# Reading an antibody interface on a DUF86 protein

Our target today is a DUF86 domain-containing protein from unclassified Betaproteobacteria. Its site is a patch of helices and adjoining loops, where hydrophobic side chains mix with polar and charged ones.

Here is the target: MPRRPEELLGDVLAAVAAIRAYTREGKRAFLHNPMARDAVIARILQIGEAVKAAQAGGLELERLAPEVPWPQIAGMRDVLSHQYWRTDPEIVWAVVEKDLKPLAAAIRRIRRRRQPT

And here is our starting binder, an antibody Fv: VH: DVQLQESGPSLVKPSQTLSLTCSVTGDSISSGYGSWIRKFPGNRLEYMGYVFLKALAFYNPSLKSRISITRDTSKNQYYLDLNSVTTEDTATYYCANHNLAYWGQGTLVTVSA VL: DIVLTQSPATLSVTPGNSVSLSCRASQSIIKKLHWYQQKSHESPRLLIKYASESLSGIPSRFRGRGRGTRFRLSINSVETEDFGMYFCQQSLSAFFTFGGGTKLEIK

Predicted complex (target, then binder):
């Protein structure tokens, strides 16, 4: 049974929270920890899969948050594959530092609009 | 109003690097600007790539090791570098936002010896 | 790659008549198909997003339809300002592709 769009949006937020936990000790610790790097990459890929599944389930993310590049996020596996063996840990850290907070904010905004209390 | 403007050389020699700038006014590039598209003679359009948020970029696989897209949010500009050009890279180059709703005017770049 | 095939390559029409332009995708793209108009010496202009959603300011004579692999752009009662190139573009894949275009010209 496919997961509901609301559950998939929650999966994105959970993945962001996990990444924050894995990177709590800061940039220097992250750059010297290959396990943390691999865990962060896995969660970024999970975000892509959840977005892809939510769109397949009919959630019109492009209408709800048109400023977000949803096709690129949904295709994160392909994006990282094209850069994977050349990916600098600094680039992974920059995603963590700069890109996850705006994404999480957009997801929370979408969830509020779909299920007002 | 949001406006995008391409700038850079109109003539580049083969084997050199083509470097273009997109200047955005009326909005921050953090709001989803960073695409490059080119139109070849004969009206074929090719999506070149997009700088994602602040750190990651998407590149068309056909261009992969030759292309770099970067940005400077303090100048509200983003950039295209295309290495090792040939005459087949002669095209009109456009910058645009992520969903291709807003386009610059385009700049013709000719690659000729 | 998702290949978009546009037909016909050239469409000659007398102003006042109606036309339909075709775009076919090599695989299902659901409704993630967009239509652009490009007149000489201008940038592409987005007309229709998500197969059928017109942008603000687009004349109502432009209508899109389709889902899956088959899409059409209709122009009812073509006006002289409508002549130019028309492209379809898919956004299912992060690596966007465009159709080869249809040239709409005066008969």
């Amino acid at each position: 049974m496919p997961r509901r769009p609301e559950e998939l949006l929650g999966d994105v937020l959970a993945a962001v929270a996990a990444i924050r936990a894995y990177t709590r000790e800061g940039k220097r610790a992250f750059l010297h920890n290959p396990m943390a790097r691999d865990a962060v990459i896995a969660r970024i890929l999970q975000i892509g899969e959840a977005v892809k599944a939510a769109q397949a389930g009919g959630l019109e993310l492009e209408r709800l948050a048109p400023e977000v590049p949803w096709p690129q996020i949904a295709g994160m596996r392909d994006v990282l594959s094209h850069q994977y063996w050349r990916t600098d840990p600094e680039i992974v850290w920059a995603v963590v530092e700069k890109d996850l907070k705006p994404l999480a904010a957009a997801i929370r905004r979408i969830r509020r609009r779909r299920q007002p209390t | 109003d949001v406006q995008l403007q391409e700038s850079g050389p109109s003539l580049v020699k083969p084997s050199q690097t083509l470097s273009l700038t997109c200047s955005v006014t009326g909005d921050s590039i953090s709001s989803g600007y960073g695409s490059w598209i080119r139109k070849f003679p004969g009206n074929r359009l090719e999506y070149m790539g997009y700088v994602f948020l602040k750190a990651l970029a998407f590149y068309n696989p056909s261009l992969k090791s030759r292309i770099s897209i970067t940005r400077d949010t303090s100048k509200n500009q983003y950039y295209l570098d295309l290495n090792s050009v040939t005459t087949e890279d002669t095209a009109t180059y456009y910058c645009a936002n992520h969903n291709l709703a807003y386009w610059g005017q385009g700049t013709l770049v000719t690659v000729s010896a | 790659d998702i290949v978009l095939t546009q037909s016909p390559a050239t469409l000659s029409v007398t102003p006042g008549n109606s036309v339909s332009l075709s775009c076919r995708a090599s695989q299902s793209i659901i409704k993630k198909l967009h239509w652009y108009q490009q007149k000489s010496h201008e940038s592409p202009r987005l007309l229709i997003k998500y197969a059928s959603e017109s942008l603000s300011g687009i004349p109502s004579r432009f209508r899109g339809r389709g889902r899956g692999t088959r899409f059409r752009l209709s122009i009812n009662s073509v006006e002289t300002e409508d002549f130019g190139m028309y492209f379809c573009q898919q956004s299912l894949s992060a690596f966007f592709t465009f159709g080869g275009g249809t040239k709409l010209e005066i008969k």

Residues are numbered sequentially along each chain. Every structure and binding effect we discuss comes from computation rather than experiment. Each mutant is built on, and compared with, the best design so far, which I'll call the incumbent.

## 1. Heavy-chain Phe58Arg and His98Leu

We begin in the heavy chain. Phe58, in CDR-H2, rests against target Gln72 and Val79. His98, in CDR-H3, hydrogen-bonds to the backbone of target Pro66 and touches Glu67 and Pro69.

Together, these replacements are predicted to be deleterious, and the mutant cannot be placed reliably. Putting charge beside a valine could hurt, as could losing the hydrogen bond.

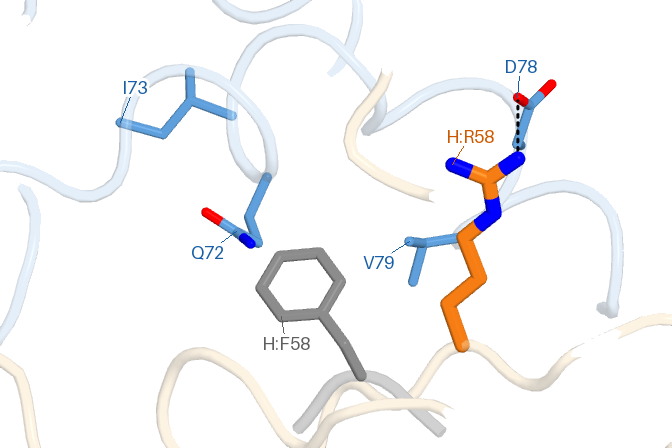
Heavy-chain Phe58Arg near target Gln72 and Val79, with the old side chain gray, the new one orange and target residues blue. In every panel, a dashed line is a polar contact in that particular model; a bond that most other predictions lack is treated as absent in the text.

## 2. Heavy-chain His98Leu and light-chain Lys32Ser

Now the same histidine replacement comes with one in CDR-L1, where light-chain Lys32 forms a salt bridge with target Glu62.

The pair is computed to be unfavorable, with no dependable binding geometry. Both replacements remove a polar interaction, so either might be responsible.

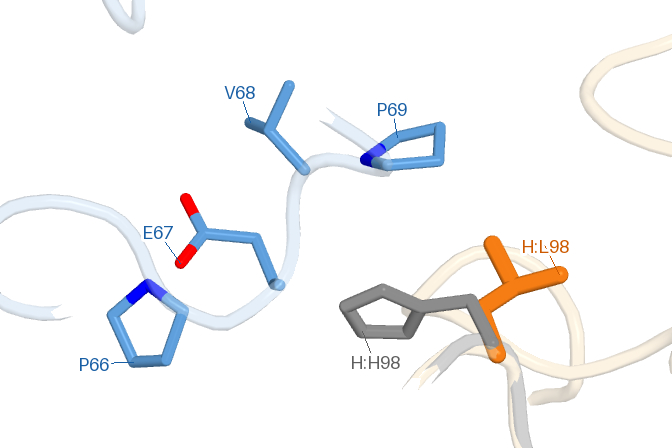
Heavy-chain His98Leu, overlaid on the incumbent's pose, beside target Pro66, Glu67 and Pro69.

## 3. Light-chain Lys32Ser

What happens when only the lysine that pairs with target Glu62 changes?

This alone is predicted to be deleterious, and the pose is again uncertain. Serine is short and uncharged, so the lost salt bridge is the likely cost.

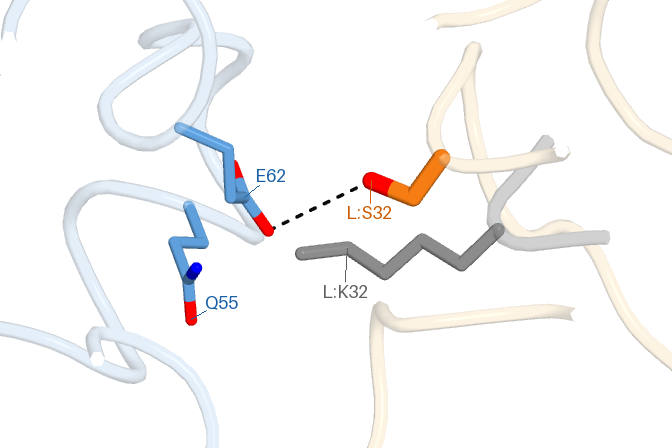
Light-chain Lys32Ser with target Gln55 and Glu62.

## 4. Heavy-chain Leu56Tyr and light-chain Phe95Tyr

Heavy-chain Leu56 lies against target Val95, while light-chain Phe95, in CDR-L3, has no consistent contact in the incumbent.

The two tyrosines are computed to be unfavorable, and no clear pose emerges. A bulky ring may fit poorly where leucine sat, though we cannot separate that from the added light-chain hydroxyl.

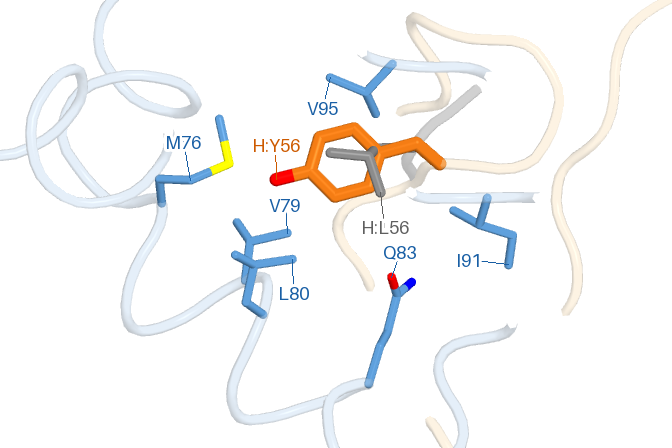
Heavy-chain Leu56Tyr, superimposed on the incumbent's pose, near target Met76, Val79 and Val95.

## 5. Heavy-chain Tyr50Lys and light-chain Leu92Tyr

Heavy-chain Tyr50, in CDR-H2, leans on target Pro69 and Gln72. Light-chain Leu92 makes no lasting contact.

This mutant is predicted to be beneficial and becomes the incumbent, carrying both replacements forward. Heavy-chain Lys50 touches and hydrogen-bonds to target Gln72, while light-chain Tyr92 remains unengaged. New backbone hydrogen bonds join heavy-chain Ala55 to target Asp99 and light-chain Ala94 to target Gln72, and heavy-chain Phe52 reaches target Val79. The loops may be settling more closely, but this pair cannot tell us which replacement deserves credit.

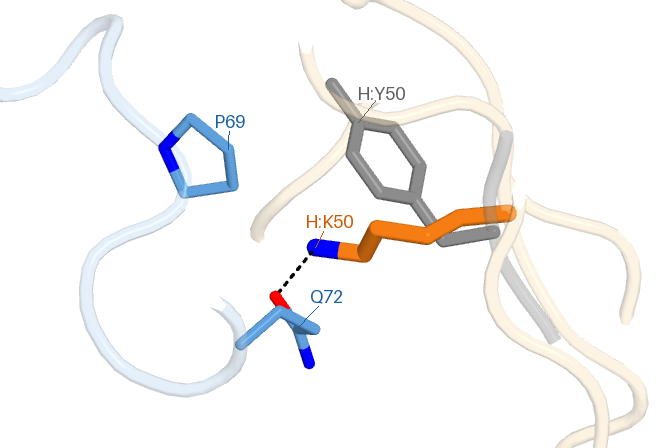
Heavy-chain Tyr50Lys beside target Pro69 and Gln72.

## 6. Heavy-chain Leu53Tyr

Staying in CDR-H2, we come to Leu53, which sits against target Asp99.

Tyrosine here is computed to be favorable, so it joins the incumbent. It lies on target Pro102, and both it and heavy-chain Leu56 gain backbone hydrogen bonds to target Asp99. Heavy-chain Phe52 trades target Gln72 and Val79 for Leu103, and heavy-chain Phe58 picks up target Met76. Aromatic rings pack well against proline, which plausibly helps seat the whole loop.

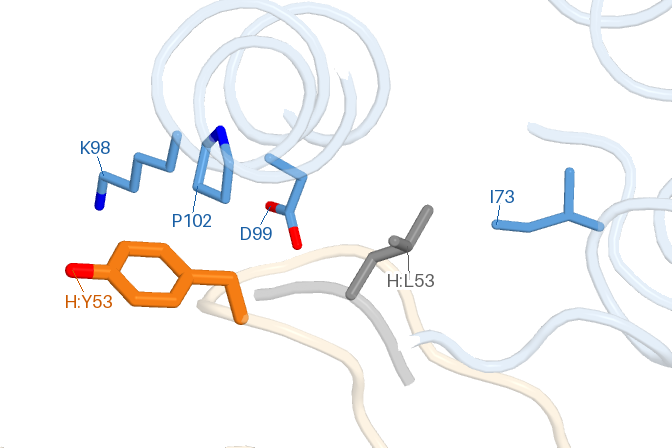
Heavy-chain Leu53Tyr with target Lys98, Asp99 and Pro102.

## 7. Light-chain Ala94Ile

Light-chain Ala94 nestles against target Gln72 and makes a backbone hydrogen bond to it.

Isoleucine is predicted to be strongly deleterious, leaving the antibody without a well-defined position. Its branched side chain probably needs more room than this close approach allows.

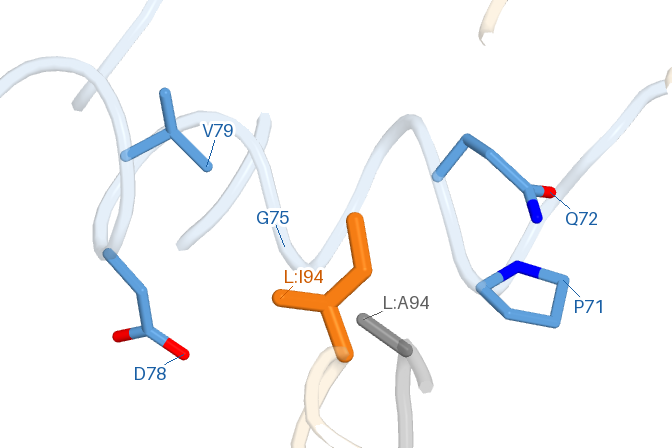
Light-chain Ala94Ile near target Pro71, Gln72 and Gly75.

## 8. Heavy-chain Lys50Tyr and His98Gly

In the present incumbent, heavy-chain Lys50 rests on target Pro69 and Gln72, its hydrogen bond no longer evident. Heavy-chain His98 touches target Glu67.

Restoring tyrosine while introducing glycine is computed to be highly unfavorable. Tyr50 keeps both contacts, but Gly98 makes no regular ones. Heavy-chain Phe52, Leu56 and Phe58 lose target Leu103, Val95 and Met76, respectively, suggesting that CDR-H2 shifts out of place.

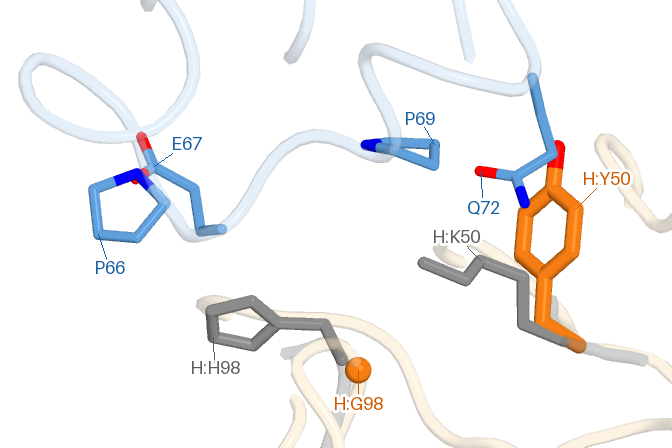
Heavy-chain Lys50Tyr and His98Gly with target Glu67, Pro69 and Gln72.

## 9. Heavy-chain Phe52Leu and Phe58Tyr

Consider how much these heavy-chain rings cover. Phe52 touches target Val68, Pro69, Asp99, Pro102 and Leu103, while Phe58 spans target Pro69, Gln72, Met76 and Val79.

Replacing both is predicted to be severely deleterious, and the pose is unresolved. Leucine may underfill the first site, or tyrosine may bury a hydroxyl in the second.

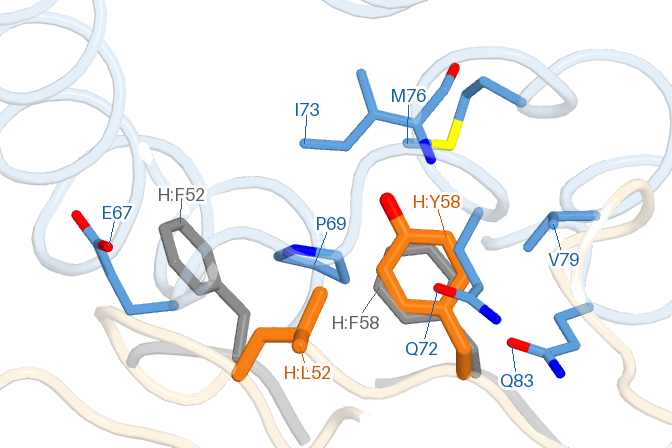
Heavy-chain Phe52Leu and Phe58Tyr, mapped onto the incumbent's pose, near target Pro69, Gln72, Met76 and Val79.

## 10. Heavy-chain Lys50Tyr

Here the lysine against target Pro69 and Gln72 reverts to tyrosine on its own.

The reversion is computed to be very unfavorable. Tyrosine retains only target Pro69, and this time the lysine's contribution is isolated. Its slender, flexible chain may fit better than a ring. Contact with target Gln72 cannot be the whole explanation, since mutant 8 kept it and also fared badly.

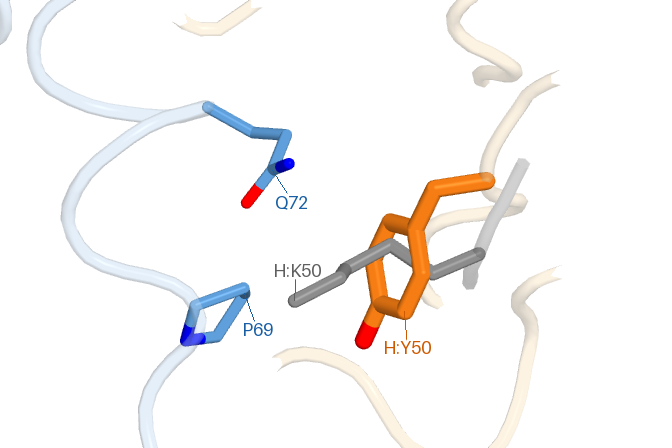
Heavy-chain Lys50Tyr next to target Pro69 and Gln72.

## 11. Heavy-chain Leu56Asn and light-chain Ser93Gln

Heavy-chain Leu56 now contacts target Met76, Val95 and Asp99, with a backbone hydrogen bond to the last. Light-chain Ser93 only grazes target Pro71.

These replacements are predicted to be strongly deleterious, with no trustworthy pose. A polar amide seems ill suited to methionine and valine neighbors, although the longer light-chain glutamine could also interfere.

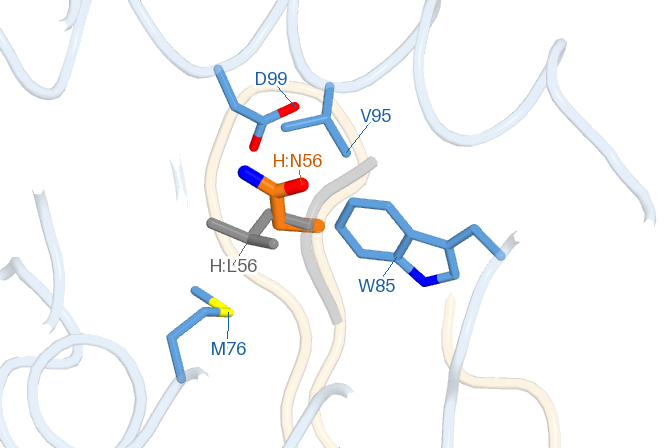
Heavy-chain Leu56Asn, laid over the incumbent's pose, near target Met76, Val95 and Asp99.

## 12. Heavy-chain Phe52Ile and Tyr59Arg

We return to heavy-chain Phe52, between the target's Pro69 loop and Leu103 helix. Heavy-chain Tyr59 makes a backbone hydrogen bond with target Gln83.

The combination is computed to be unfavorable. Ile52 touches target Pro69, Gln72 and Val79, abandoning the Leu103 helix. Arg59 loses the hydrogen bond and merely brushes target His82, Gln83 and Tyr84. Heavy-chain Leu56 gains target Leu80, but heavy-chain Phe58 loses target Met76 and light-chain Phe95 loses target Val79. Either replacement could drive this rearrangement.

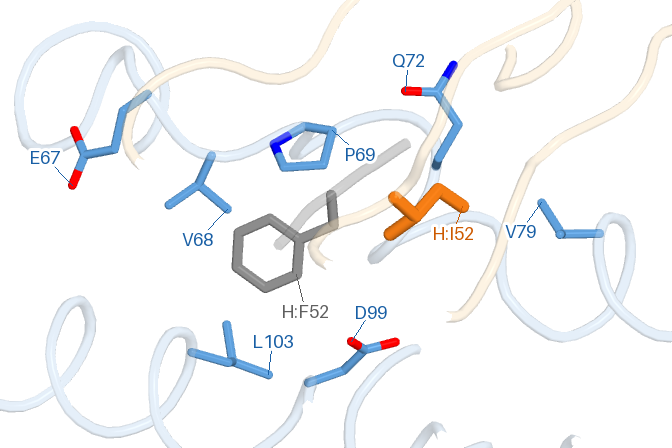
Heavy-chain Phe52Ile among target Pro69, Gln72, Val79 and Leu103.

## 13. Heavy-chain Phe52His and light-chain Phe95Tyr

Heavy-chain Phe52 occupies that same largely hydrophobic site. Light-chain Phe95, unengaged at the start, now lies across target Asp78, Val79 and His82.

The predicted effect is severely deleterious, and the complex has no settled arrangement. Both rings become more polar, which may weaken their packing, but neither change is isolated.

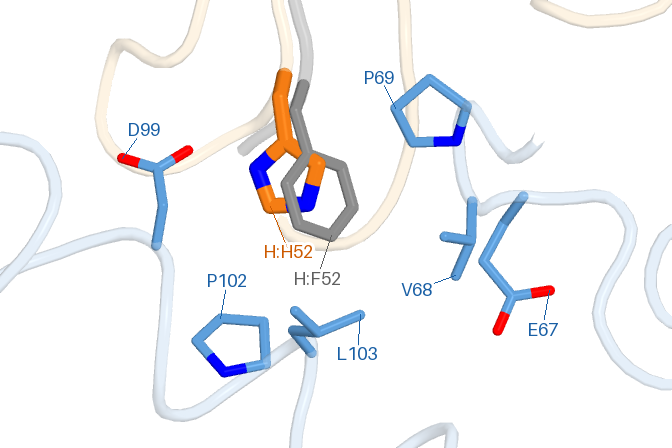
Heavy-chain Phe52His, overlaid on the incumbent's pose, near target Val68, Pro69, Pro102 and Leu103.

## 14. Light-chain Phe95Ile

Now only the ring against target Asp78, Val79 and His82 changes, to an aliphatic side chain.

Isoleucine is computed to be highly unfavorable. It holds no stable contact, and heavy-chain Phe52 loses target Leu103. Apparently hydrophobicity is insufficient without the ring's reach and flat face.

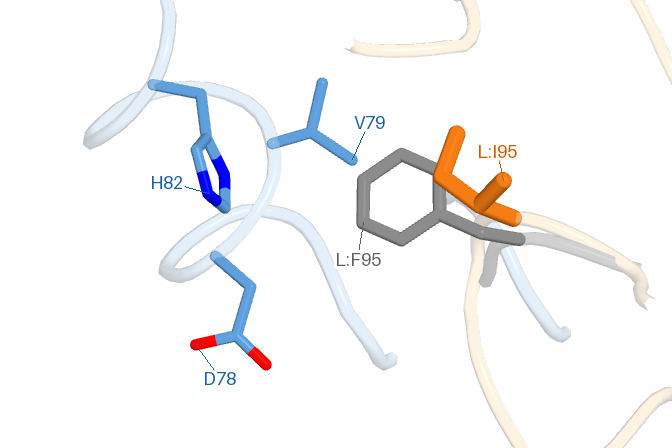
Light-chain Phe95Ile with target Asp78, Val79 and His82.

## 15. Light-chain Phe95Gln

Target Asp78 and His82, which this phenylalanine touches along with Val79, could in principle hydrogen-bond to an amide.

Glutamine is predicted to be strongly deleterious and engages none of them consistently. Heavy-chain Phe52 exchanges target Leu103 for Gln72, while heavy-chain Phe58 and Pro61 lose target Met76 and His82, respectively. As with isoleucine, the effects cross chains, suggesting that the ring steadies the whole interface.

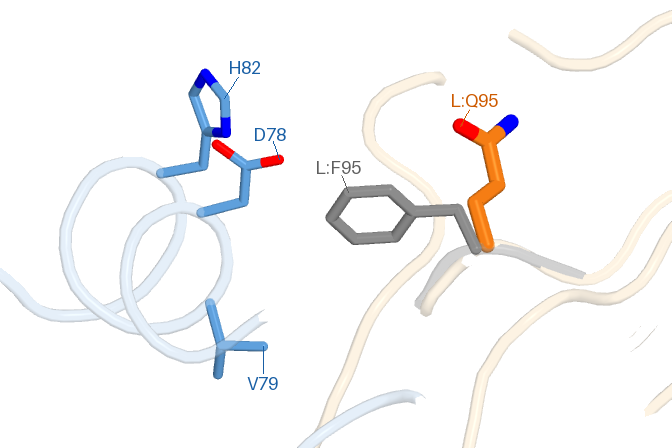
Light-chain Phe95Gln beside target Asp78, Val79 and His82.

## 16. Heavy-chain Ala55Pro

Heavy-chain Ala55 tucks against target Ala94 and Val95 and makes a backbone hydrogen bond to target Asp99.

Proline is computed to be very unfavorable, yielding no credible pose. It lacks a backbone NH and restricts the loop's shape, so it probably disrupts the hydrogen bonding around that aspartate.

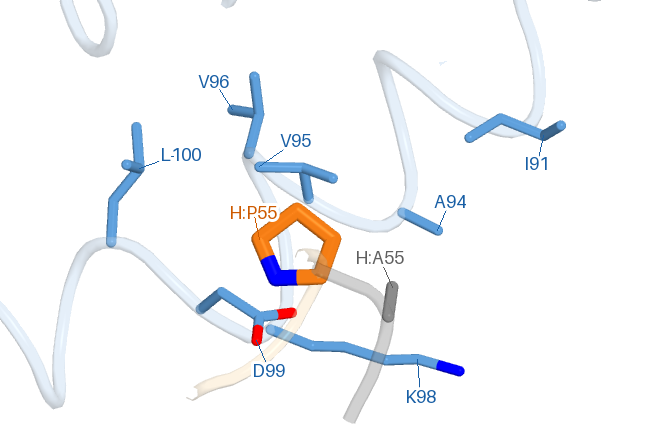
Heavy-chain Ala55Pro, superimposed on the incumbent's pose, near target Ala94, Val95 and Asp99.

## What this target wants

The best design is mutant 6, carrying heavy-chain Tyr50Lys and Leu53Tyr plus light-chain Leu92Tyr. Its predicted binding is far better than the starting design's, with moderate confidence in the interface.

Here is its sequence: VH: DVQLQESGPSLVKPSQTLSLTCSVTGDSISSGYGSWIRKFPGNRLEYMGKVFYKALAFYNPSLKSRISITRDTSKNQYYLDLNSVTTEDTATYYCANHNLAYWGQGTLVTVSA VL: DIVLTQSPATLSVTPGNSVSLSCRASQSIIKKLHWYQQKSHESPRLLIKYASESLSGIPSRFRGRGRGTRFRLSINSVETEDFGMYFCQQSYSAFFTFGGGTKLEIK

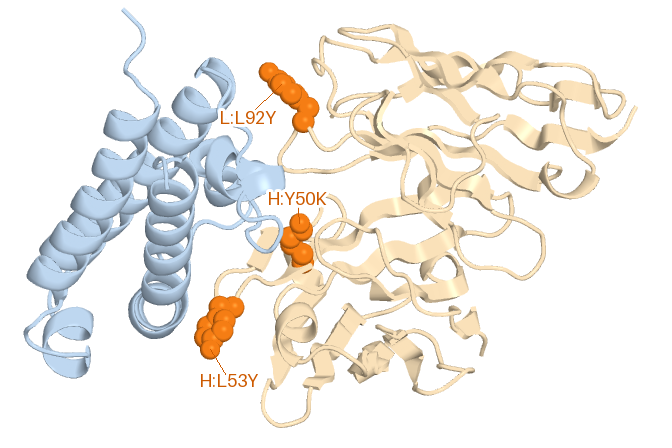
The final complex, with the target pale blue, the binder pale orange and side chains that differ from the start as orange spheres.

The predictions favor an interface centered on CDR-H2, with heavy-chain residues 53 through 56 making backbone hydrogen bonds to target Asp99. Single replacements support lysine at heavy-chain 50, tyrosine at 53 against target Pro102, and alanine over proline at 55. Keeping hydrophobic Phe52, Leu56 and Phe58, along with His98, also looks preferable, although those heavy-chain positions changed only in pairs.

In the light chain, the predictions favor a positive charge at 32 facing target Glu62, a small residue at 94 beside target Gln72, and phenylalanine at 95 across target Asp78, Val79 and His82. The value of light-chain Tyr92 remains unknown.

So, on these predictions, avoid crowding the close backbone approaches, putting proline into the turn at target Asp99, removing the salt bridge to target Glu62, or trading the contacting phenylalanines for smaller or more polar side chains.